The target is the bacterial molybdopterin synthase sulfur carrier subunit: MTLAMLYFAWVRETIGTGAETVDPPVDVATVAQLIDWLSDRSPAHAEALADRGRLRAAVDQRFVPLDATIDGAREVAIFPPVTGG

The starting binder is a nanobody: QVQLQESGGGLVQAGGSLRLSCTTSGFTSSIKGISWFRQAPGEEREFVGAIERSDGSTDYADSVKGRFTISRDNAKNTFYLQMNSLKTEDTAVYYCAAAVLLFLPPDDPDYYIYWGQGTQVTVSS

Computed backbone of the complex, before any changes:
Amino acid sequence: MTLAMLYFAWVRETIGTGAETVDPPVDVATVAQLIDWLSDRSPAHAEALADRGRLRAAVDQRFVPLDATIDGAREVAIFPPVTGG
Amino acid sequence: QVQLQESGGGLVQAGGSLRLSCTTSGFTSSIKGISWFRQAPGEEREFVGAIERSDGSTDYADSVKGRFTISRDNAKNTFYLQMNSLKTEDTAVYYCAAAVLLFLPPDDPDYYIYWGQGTQVTVSS
């Protein structure tokens, strides 16, 4: 499936881009599985995505837990927990 | 997938007014709002203000509150920054940035990936 990835804050800086298009295989069905699959793309992806506790996700602009499905999704965002100011 | 282009910058005397435009194109349905930032030489980008696309709610930095107004024209996919009572301290490159996730903090440039190229505003004394 074709999926638009968005990355923010230190996730973006570590990966080196804020957006990319990926085509994960059909057995990648959740955000957590997507993170695992993305971690193999490069050393930068592996570094940025290593610690799930430091990551949050949105699927099609909805904030979701990492076990949420990505079936039928067009866009997934990965970012650190939002801290007040 | 989202493109932004600022326009309307220029040279203006202190006390004057200027209106900037931010025209959006591409996948504009993903845009939930627009934020304006500015950057003076040697400084980091400073939040100016933000507008939500859906209800027109605005928020402004204290330094511009009462002088600057953000508005939108959804039919033209365009957002405006009206700057009144300009001061020399307002001299900067002004950027618009698209907010795609409203629960992210609007005043933090780290949470924006789609930016315009910037337009120079110079306020002379």

The site is a largely hydrophobic patch of target strands carrying Leu6, Phe8, Ala58 and Phe79, bordered by loop residues Ala9, Gly18, Phe63, Pro80 and Val82. Target Arg12, on a helix, and Gln61, in a loop, offer polar anchors. The nanobody covers the patch with CDR3, while its CDR1 Lys32 hydrogen-bonds to Gln61. Numbering runs sequentially along each chain, not by an antibody scheme, and every mutation is in the binder. All structures and changes in binding here come from a model's predictions, not from measurement.

The first design makes Asp110Glu in CDR3. Asp110 rests on target Ala9, makes backbone hydrogen bonds with Ala9 and Arg12, and forms a salt bridge with Arg12. By the model, binding is about as likely as before, so the start remains the running best. Glutamate keeps the backbone bonds without the salt bridge, suggesting that the charge pair is dispensable.

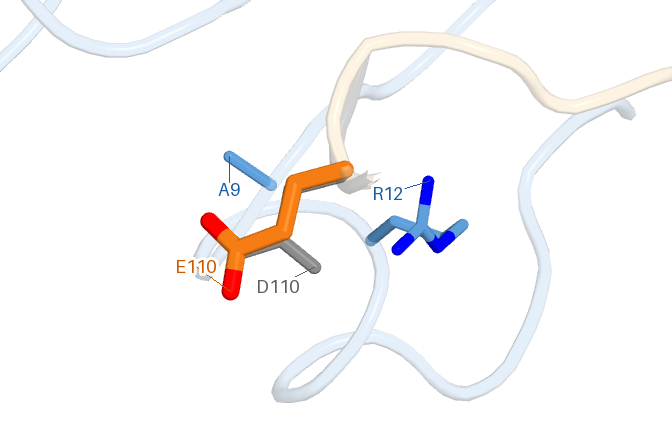
Asp110Glu, with the old side chain in gray, the new one in orange, and target Ala9 and Arg12 in blue. In every panel, a dashed line is a polar contact in that particular model; only those that persist from model to model count as bonds in the text.

The next design combines Pro106Arg, Asp110Glu and Tyr111Trp. Pro106 has no stable target contact, Asp110 holds target Ala9 and Arg12, and Tyr111 lies against Phe8 and Ala9. The model finds this design more likely to bind, and all three mutations enter the running best. Trp111 keeps the tyrosine's contacts and also reaches target Phe79, Pro80 and Val82. Its larger ring plausibly covers more hydrophobic surface, but it is never tested alone, and Arg106, though without a steady contact, could alter the loop's shape.

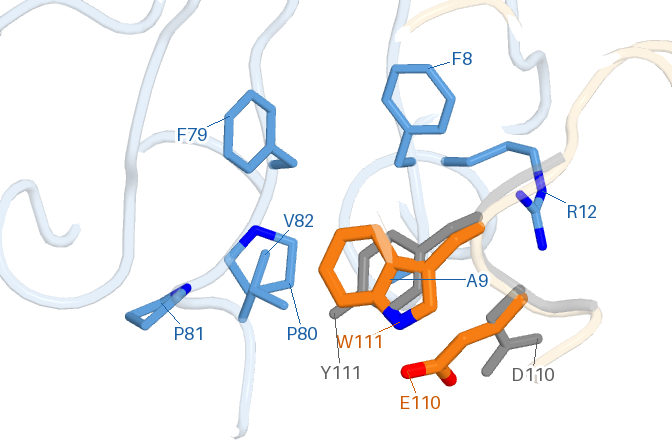
Tyr111Trp and Asp110Glu with target Phe8, Ala9, Arg12, Phe79, Pro80 and Val82.

Leu101Phe changes a CDR3 leucine that sits against target Phe8 and Gln61. Predicted binding becomes much less likely, and the leucine stays. The ring adds contacts with target Ala58 and Ala77, but binder Lys32 loses its bond to Gln61, binder Phe103 leaves Ala58 and Phe79, and binder Glu110 nears the like charge of target Glu13. The extra bulk seems to unsettle the surrounding interface.

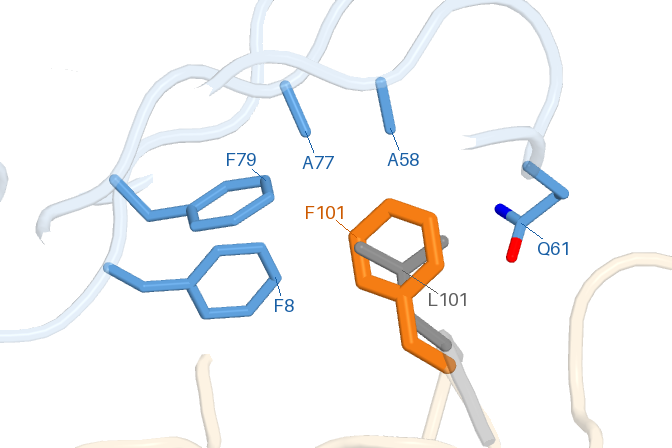
Leu101Phe among target Phe8, Ala58, Gln61, Ala77 and Phe79.

Phe103Ser replaces a CDR3 ring that touches target Ala58, Phe63 and Phe79. The model sees about the same chance of binding, and the running best stands. Serine makes no lasting contact, and binder Val100 slips off target Phe8. Despite its hydrophobic partners, the ring at 103 appears to be optional.

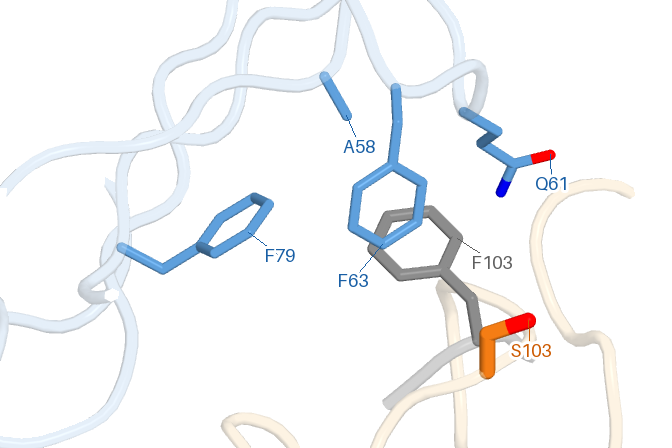
Phe103Ser beside target Ala58, Gln61, Phe63 and Phe79.

At the end of CDR3, Tyr114Met alters a residue that only grazes target Leu6 and Ala19. This design is less likely to bind, by the model, and is set aside. Methionine brushes Leu6 alone. Elsewhere, binder Val100 loses target Phe8, while binder Ser30 gains a backbone hydrogen bond to Gln61 and binder Ile113 meets Arg12. These scattered shifts suggest that the tyrosine helps position the loop.

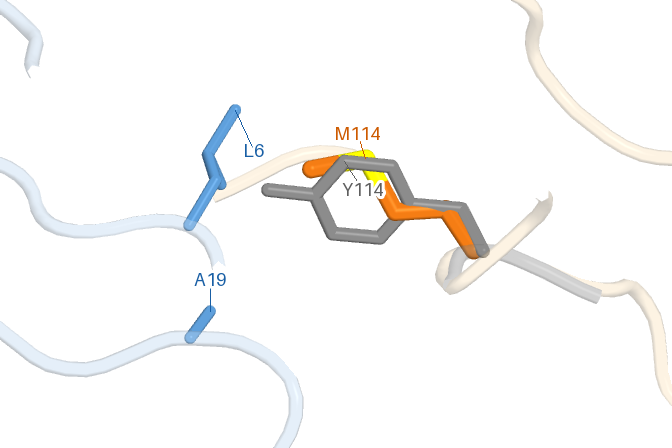
Tyr114Met near target Leu6 and Ala19.

Lys32Gly, Phe103Tyr and Leu104Phe come together. Lys32 bonds to target Gln61, Phe103 covers Ala58, Phe63 and Phe79, and Leu104 touches Phe8. The model makes binding much less likely, so none is kept. Gly32 loses Gln61, although Tyr103 and binder Ser30 now hydrogen-bond to it, and Phe104 spreads over target Phe8, Phe63, Phe79 and Val82. Losing the lysine or crowding the patch may outweigh these new contacts.

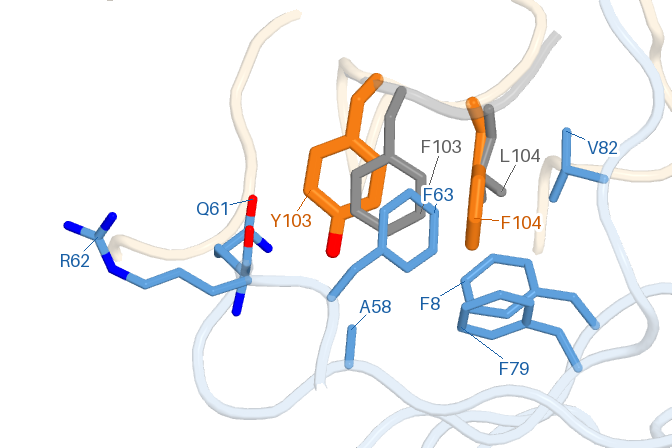
Phe103Tyr and Leu104Phe with target Phe8, Gln61, Phe63, Phe79 and Val82.

Tyr112Asp changes a CDR3 residue whose contact is a backbone hydrogen bond to target Arg12. The design is predicted to be far less likely to bind and is dropped. The model cannot place it reliably, so there are no new contacts to read. Aspartate has the same backbone atoms, which suggests that the side chain matters too, perhaps by supporting the loop with nonpolar bulk.

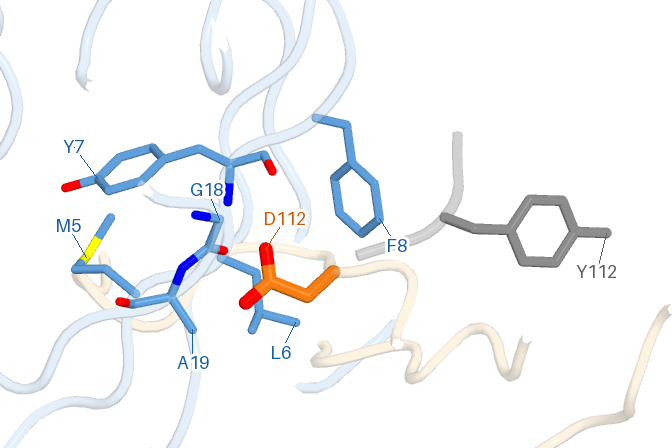
Tyr112Asp laid onto the running best's pose, with target Leu6, Tyr7, Phe8, Gly18 and Ala19.

Another design joins Phe103Ile, Glu110Trp and Ile113Trp. Phe103 lies on target Ala58, Phe63 and Phe79, Glu110 makes the backbone bonds to Ala9 and Arg12, and Ile113 nestles against Leu6, Phe8 and Gly18. Binding is much less likely in the model, and the running best holds. Ile103 retains only Phe63, Trp110 touches Ala9 and Pro80 without the backbone bonds, and Trp113 shifts to Arg12. Binder Lys32 also loses its bond to Gln61. The tryptophans may be too large for this stretch to lie close to the target.

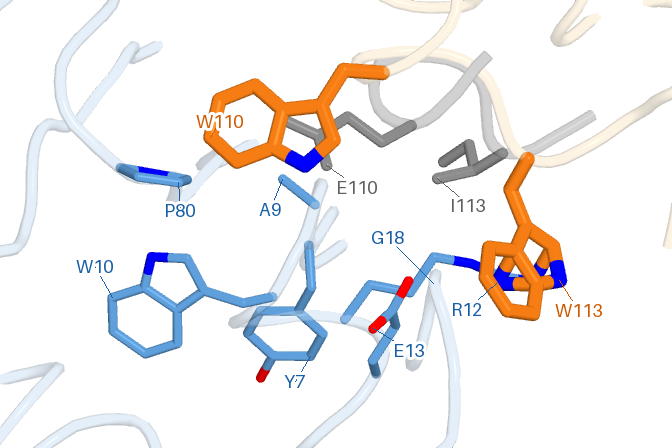
Ile113Trp and Glu110Trp with target Ala9, Arg12, Gly18 and Pro80.

Leu101Val, Phe103Met and Leu104Lys alter a cluster in which both leucines touch target Phe8, Leu101 also meets Gln61, and Phe103 spans Ala58, Phe63 and Phe79. By the model, this combination is far less likely to bind, and it goes no further. Its position on the target is uncertain. A lysine charge facing Phe8 could be costly, as could shortening residue 101.

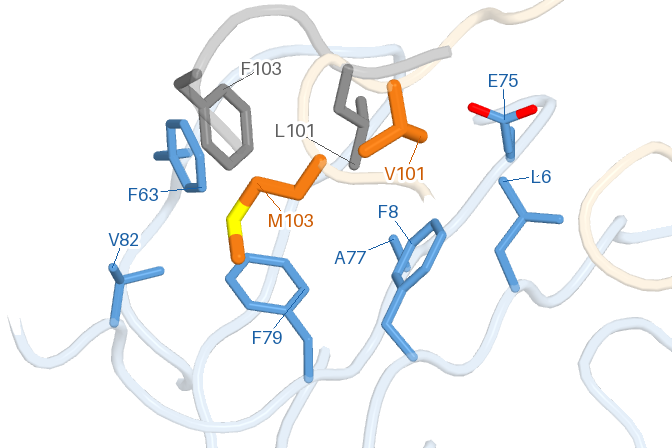
Leu101Val and Phe103Met with target Leu6, Phe8, Phe63 and Phe79.

Next come Ser30Thr, Tyr112Ser and Tyr114Val. Ser30 in CDR1 skims target Gln61, Tyr112 bonds through its backbone to Arg12, and Tyr114 lightly touches Leu6 and Ala19. The predicted chance of binding falls steeply, and the mutations are discarded. No dependable arrangement of the complex emerges. Both tyrosine positions have proved sensitive alone, so lost loop support is a reasonable guess.

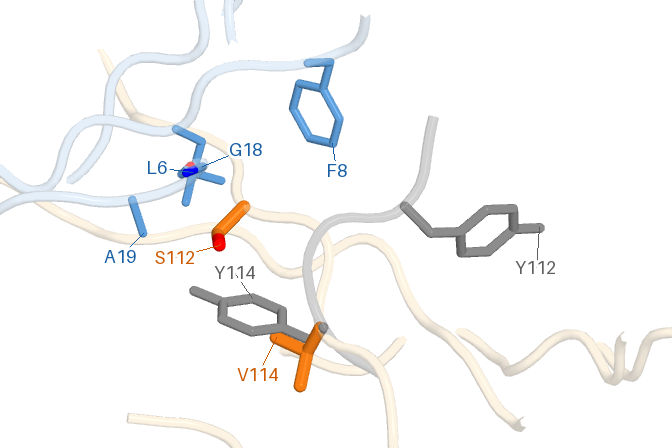
Tyr112Ser and Tyr114Val laid onto the running best's pose, with target Leu6, Phe8, Gly18 and Ala19.

Tyr114Leu is a single change to the tyrosine at the edge of target Leu6 and Ala19. The model judges it much less likely to bind, so tyrosine remains. Leucine has no persistent target contact, but losing so faint a touch hardly explains the drop. Taken with methionine, it suggests that hydrophobicity alone cannot replace tyrosine here.

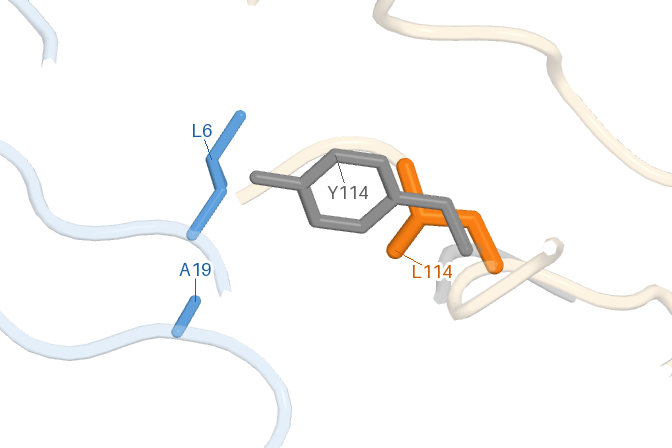
Tyr114Leu near target Leu6 and Ala19.

Glu110Gln, Tyr112Leu and Ile113Val change the residues that bond to target Ala9 and Arg12, along with the isoleucine on Leu6, Phe8 and Gly18. Modelled binding is about equally likely, and the running best is unchanged. Gln110 keeps its backbone bond to Ala9 but not Arg12, Leu112 still bonds to Arg12, and Val113 keeps Phe8 and Gly18. Binder Ser30 gains a bond to Gln61 as binder Val100 leaves Phe8. Position 110 apparently needs no charge, and leucine may supply nonpolar bulk at 112 that aspartate and serine lack.

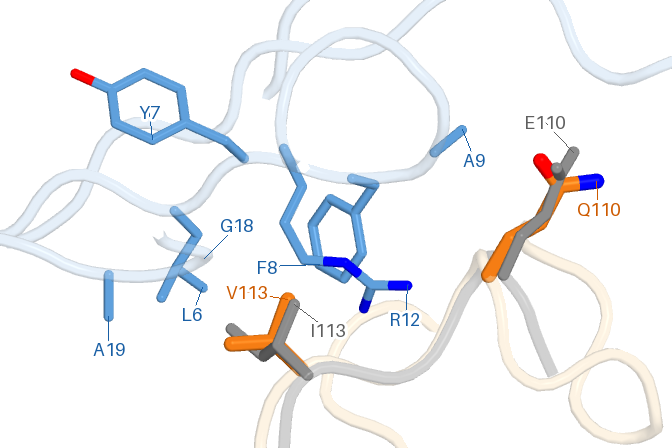
Ile113Val and Glu110Gln with target Leu6, Phe8, Ala9, Arg12 and Gly18.

Ala99Ile enlarges a residue at the base of CDR3 that has no regular contact with the target. This design is more likely to bind, by the model, and becomes the running best. Ile99 also stays off the target. Binder Ser30 gains its backbone bond to Gln61, but that bond has appeared in unchanged and poorer designs too, so contacts do not explain the gain. The branched side chain may brace the loop from within.

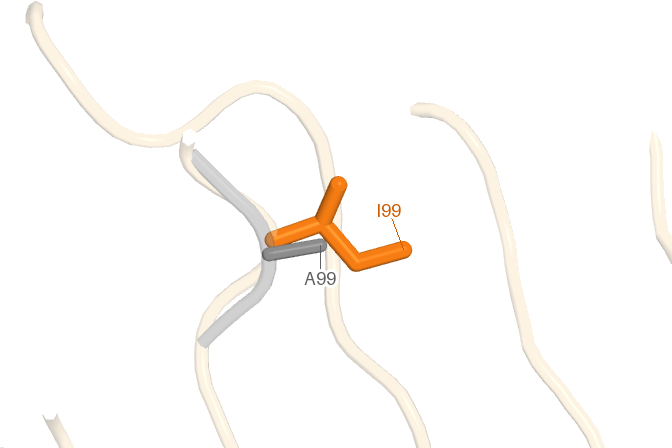
Ala99Ile, with no target residue close enough to be drawn.

On that background come Phe103Leu, Pro105Ile and Tyr112Lys. Phe103 contacts target Ala58, Phe63 and Phe79, Pro105 rests on Val82, and Tyr112 bonds to Arg12. The model finds binding far less likely, and none carries forward. It settles on no trustworthy placement. Removing proline may loosen the loop, and position 112 again receives a charge, but the effects cannot be separated.

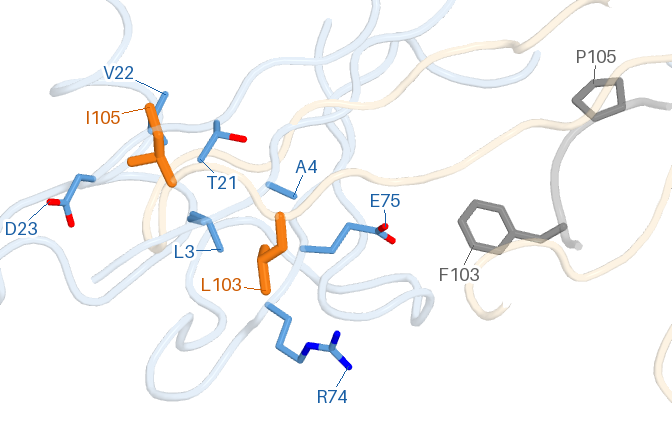
Phe103Leu and Pro105Ile laid onto the running best's pose, with target Thr21, Val22, Arg74 and Glu75.

Ile113Phe puts a ring where isoleucine meets target Leu6, Phe8 and Gly18. A much lower likelihood of binding is predicted, and isoleucine stays. The complex is too uncertain to yield contacts. Since valine was tolerated in combination, the likely problem is a space too tight for an aromatic ring.

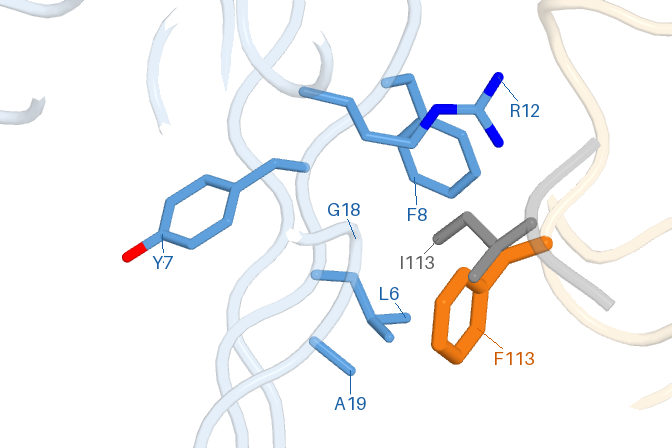
Ile113Phe with target Leu6, Phe8, Arg12 and Gly18.

Glu52Lys, Arg106Lys and Ile113Leu are tried together. Neither Glu52 in CDR2 nor Arg106 steadily touches the target, while Ile113 sits on target Leu6, Phe8 and Gly18. By the model, the design is much less likely to bind and is not adopted. Neither lysine finds a stable partner, and Leu113 keeps the isoleucine's contacts while adding Arg12, so the contacts leave the loss unexplained. Different branching at 113 or the charge reversal at 52 might contribute.

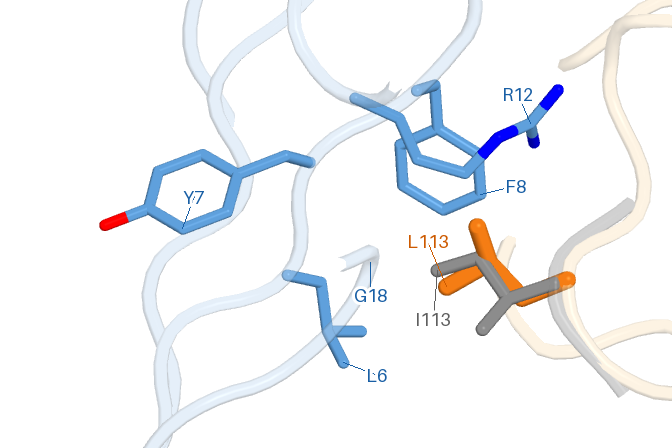
Ile113Leu with target Leu6, Tyr7, Phe8, Arg12 and Gly18.

The best design overall carries Ala99Ile, Pro106Arg, Asp110Glu and Tyr111Trp: QVQLQESGGGLVQAGGSLRLSCTTSGFTSSIKGISWFRQAPGEEREFVGAIERSDGSTDYADSVKGRFTISRDNAKNTFYLQMNSLKTEDTAVYYCAAIVLLFLPRDDPEWYIYWGQGTQVTVSS

The model finds it far more likely to bind than the start, with moderate confidence in its interface.

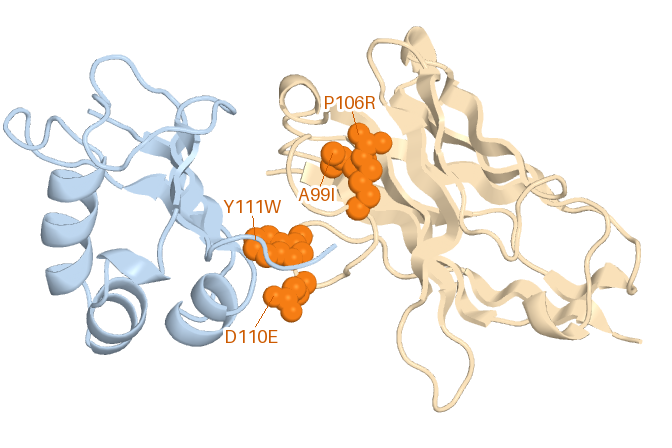
The whole final complex, with the target in pale blue, the binder in pale orange and the mutated side chains as orange spheres.

The predictions favor a binder that covers target Phe8 and its neighbors with hydrophobic CDR3 side chains: Val100, Leu101, Leu104, tryptophan at 111, and a compact, beta-branched isoleucine or valine at 113. Around that core, they favor backbone hydrogen bonds from binder 110 and 112 to target Ala9 and Arg12, and a CDR1 hold on target Gln61. Aspartate, glutamate or glutamine can serve at 110, tyrosine or leucine suits 112, and 103 can do without its ring. Isoleucine at 99 and tyrosine at 114 are preferred despite little or no contact, possibly as loop supports. The clearest things to avoid are phenylalanine at 101 or 113, aspartate at 112, and methionine or leucine at 114. On the weaker evidence of combined mutations, the predictions also disfavor removing Lys32, placing a charge at 104, putting tryptophan at 110 or 113, and using serine or lysine at 112.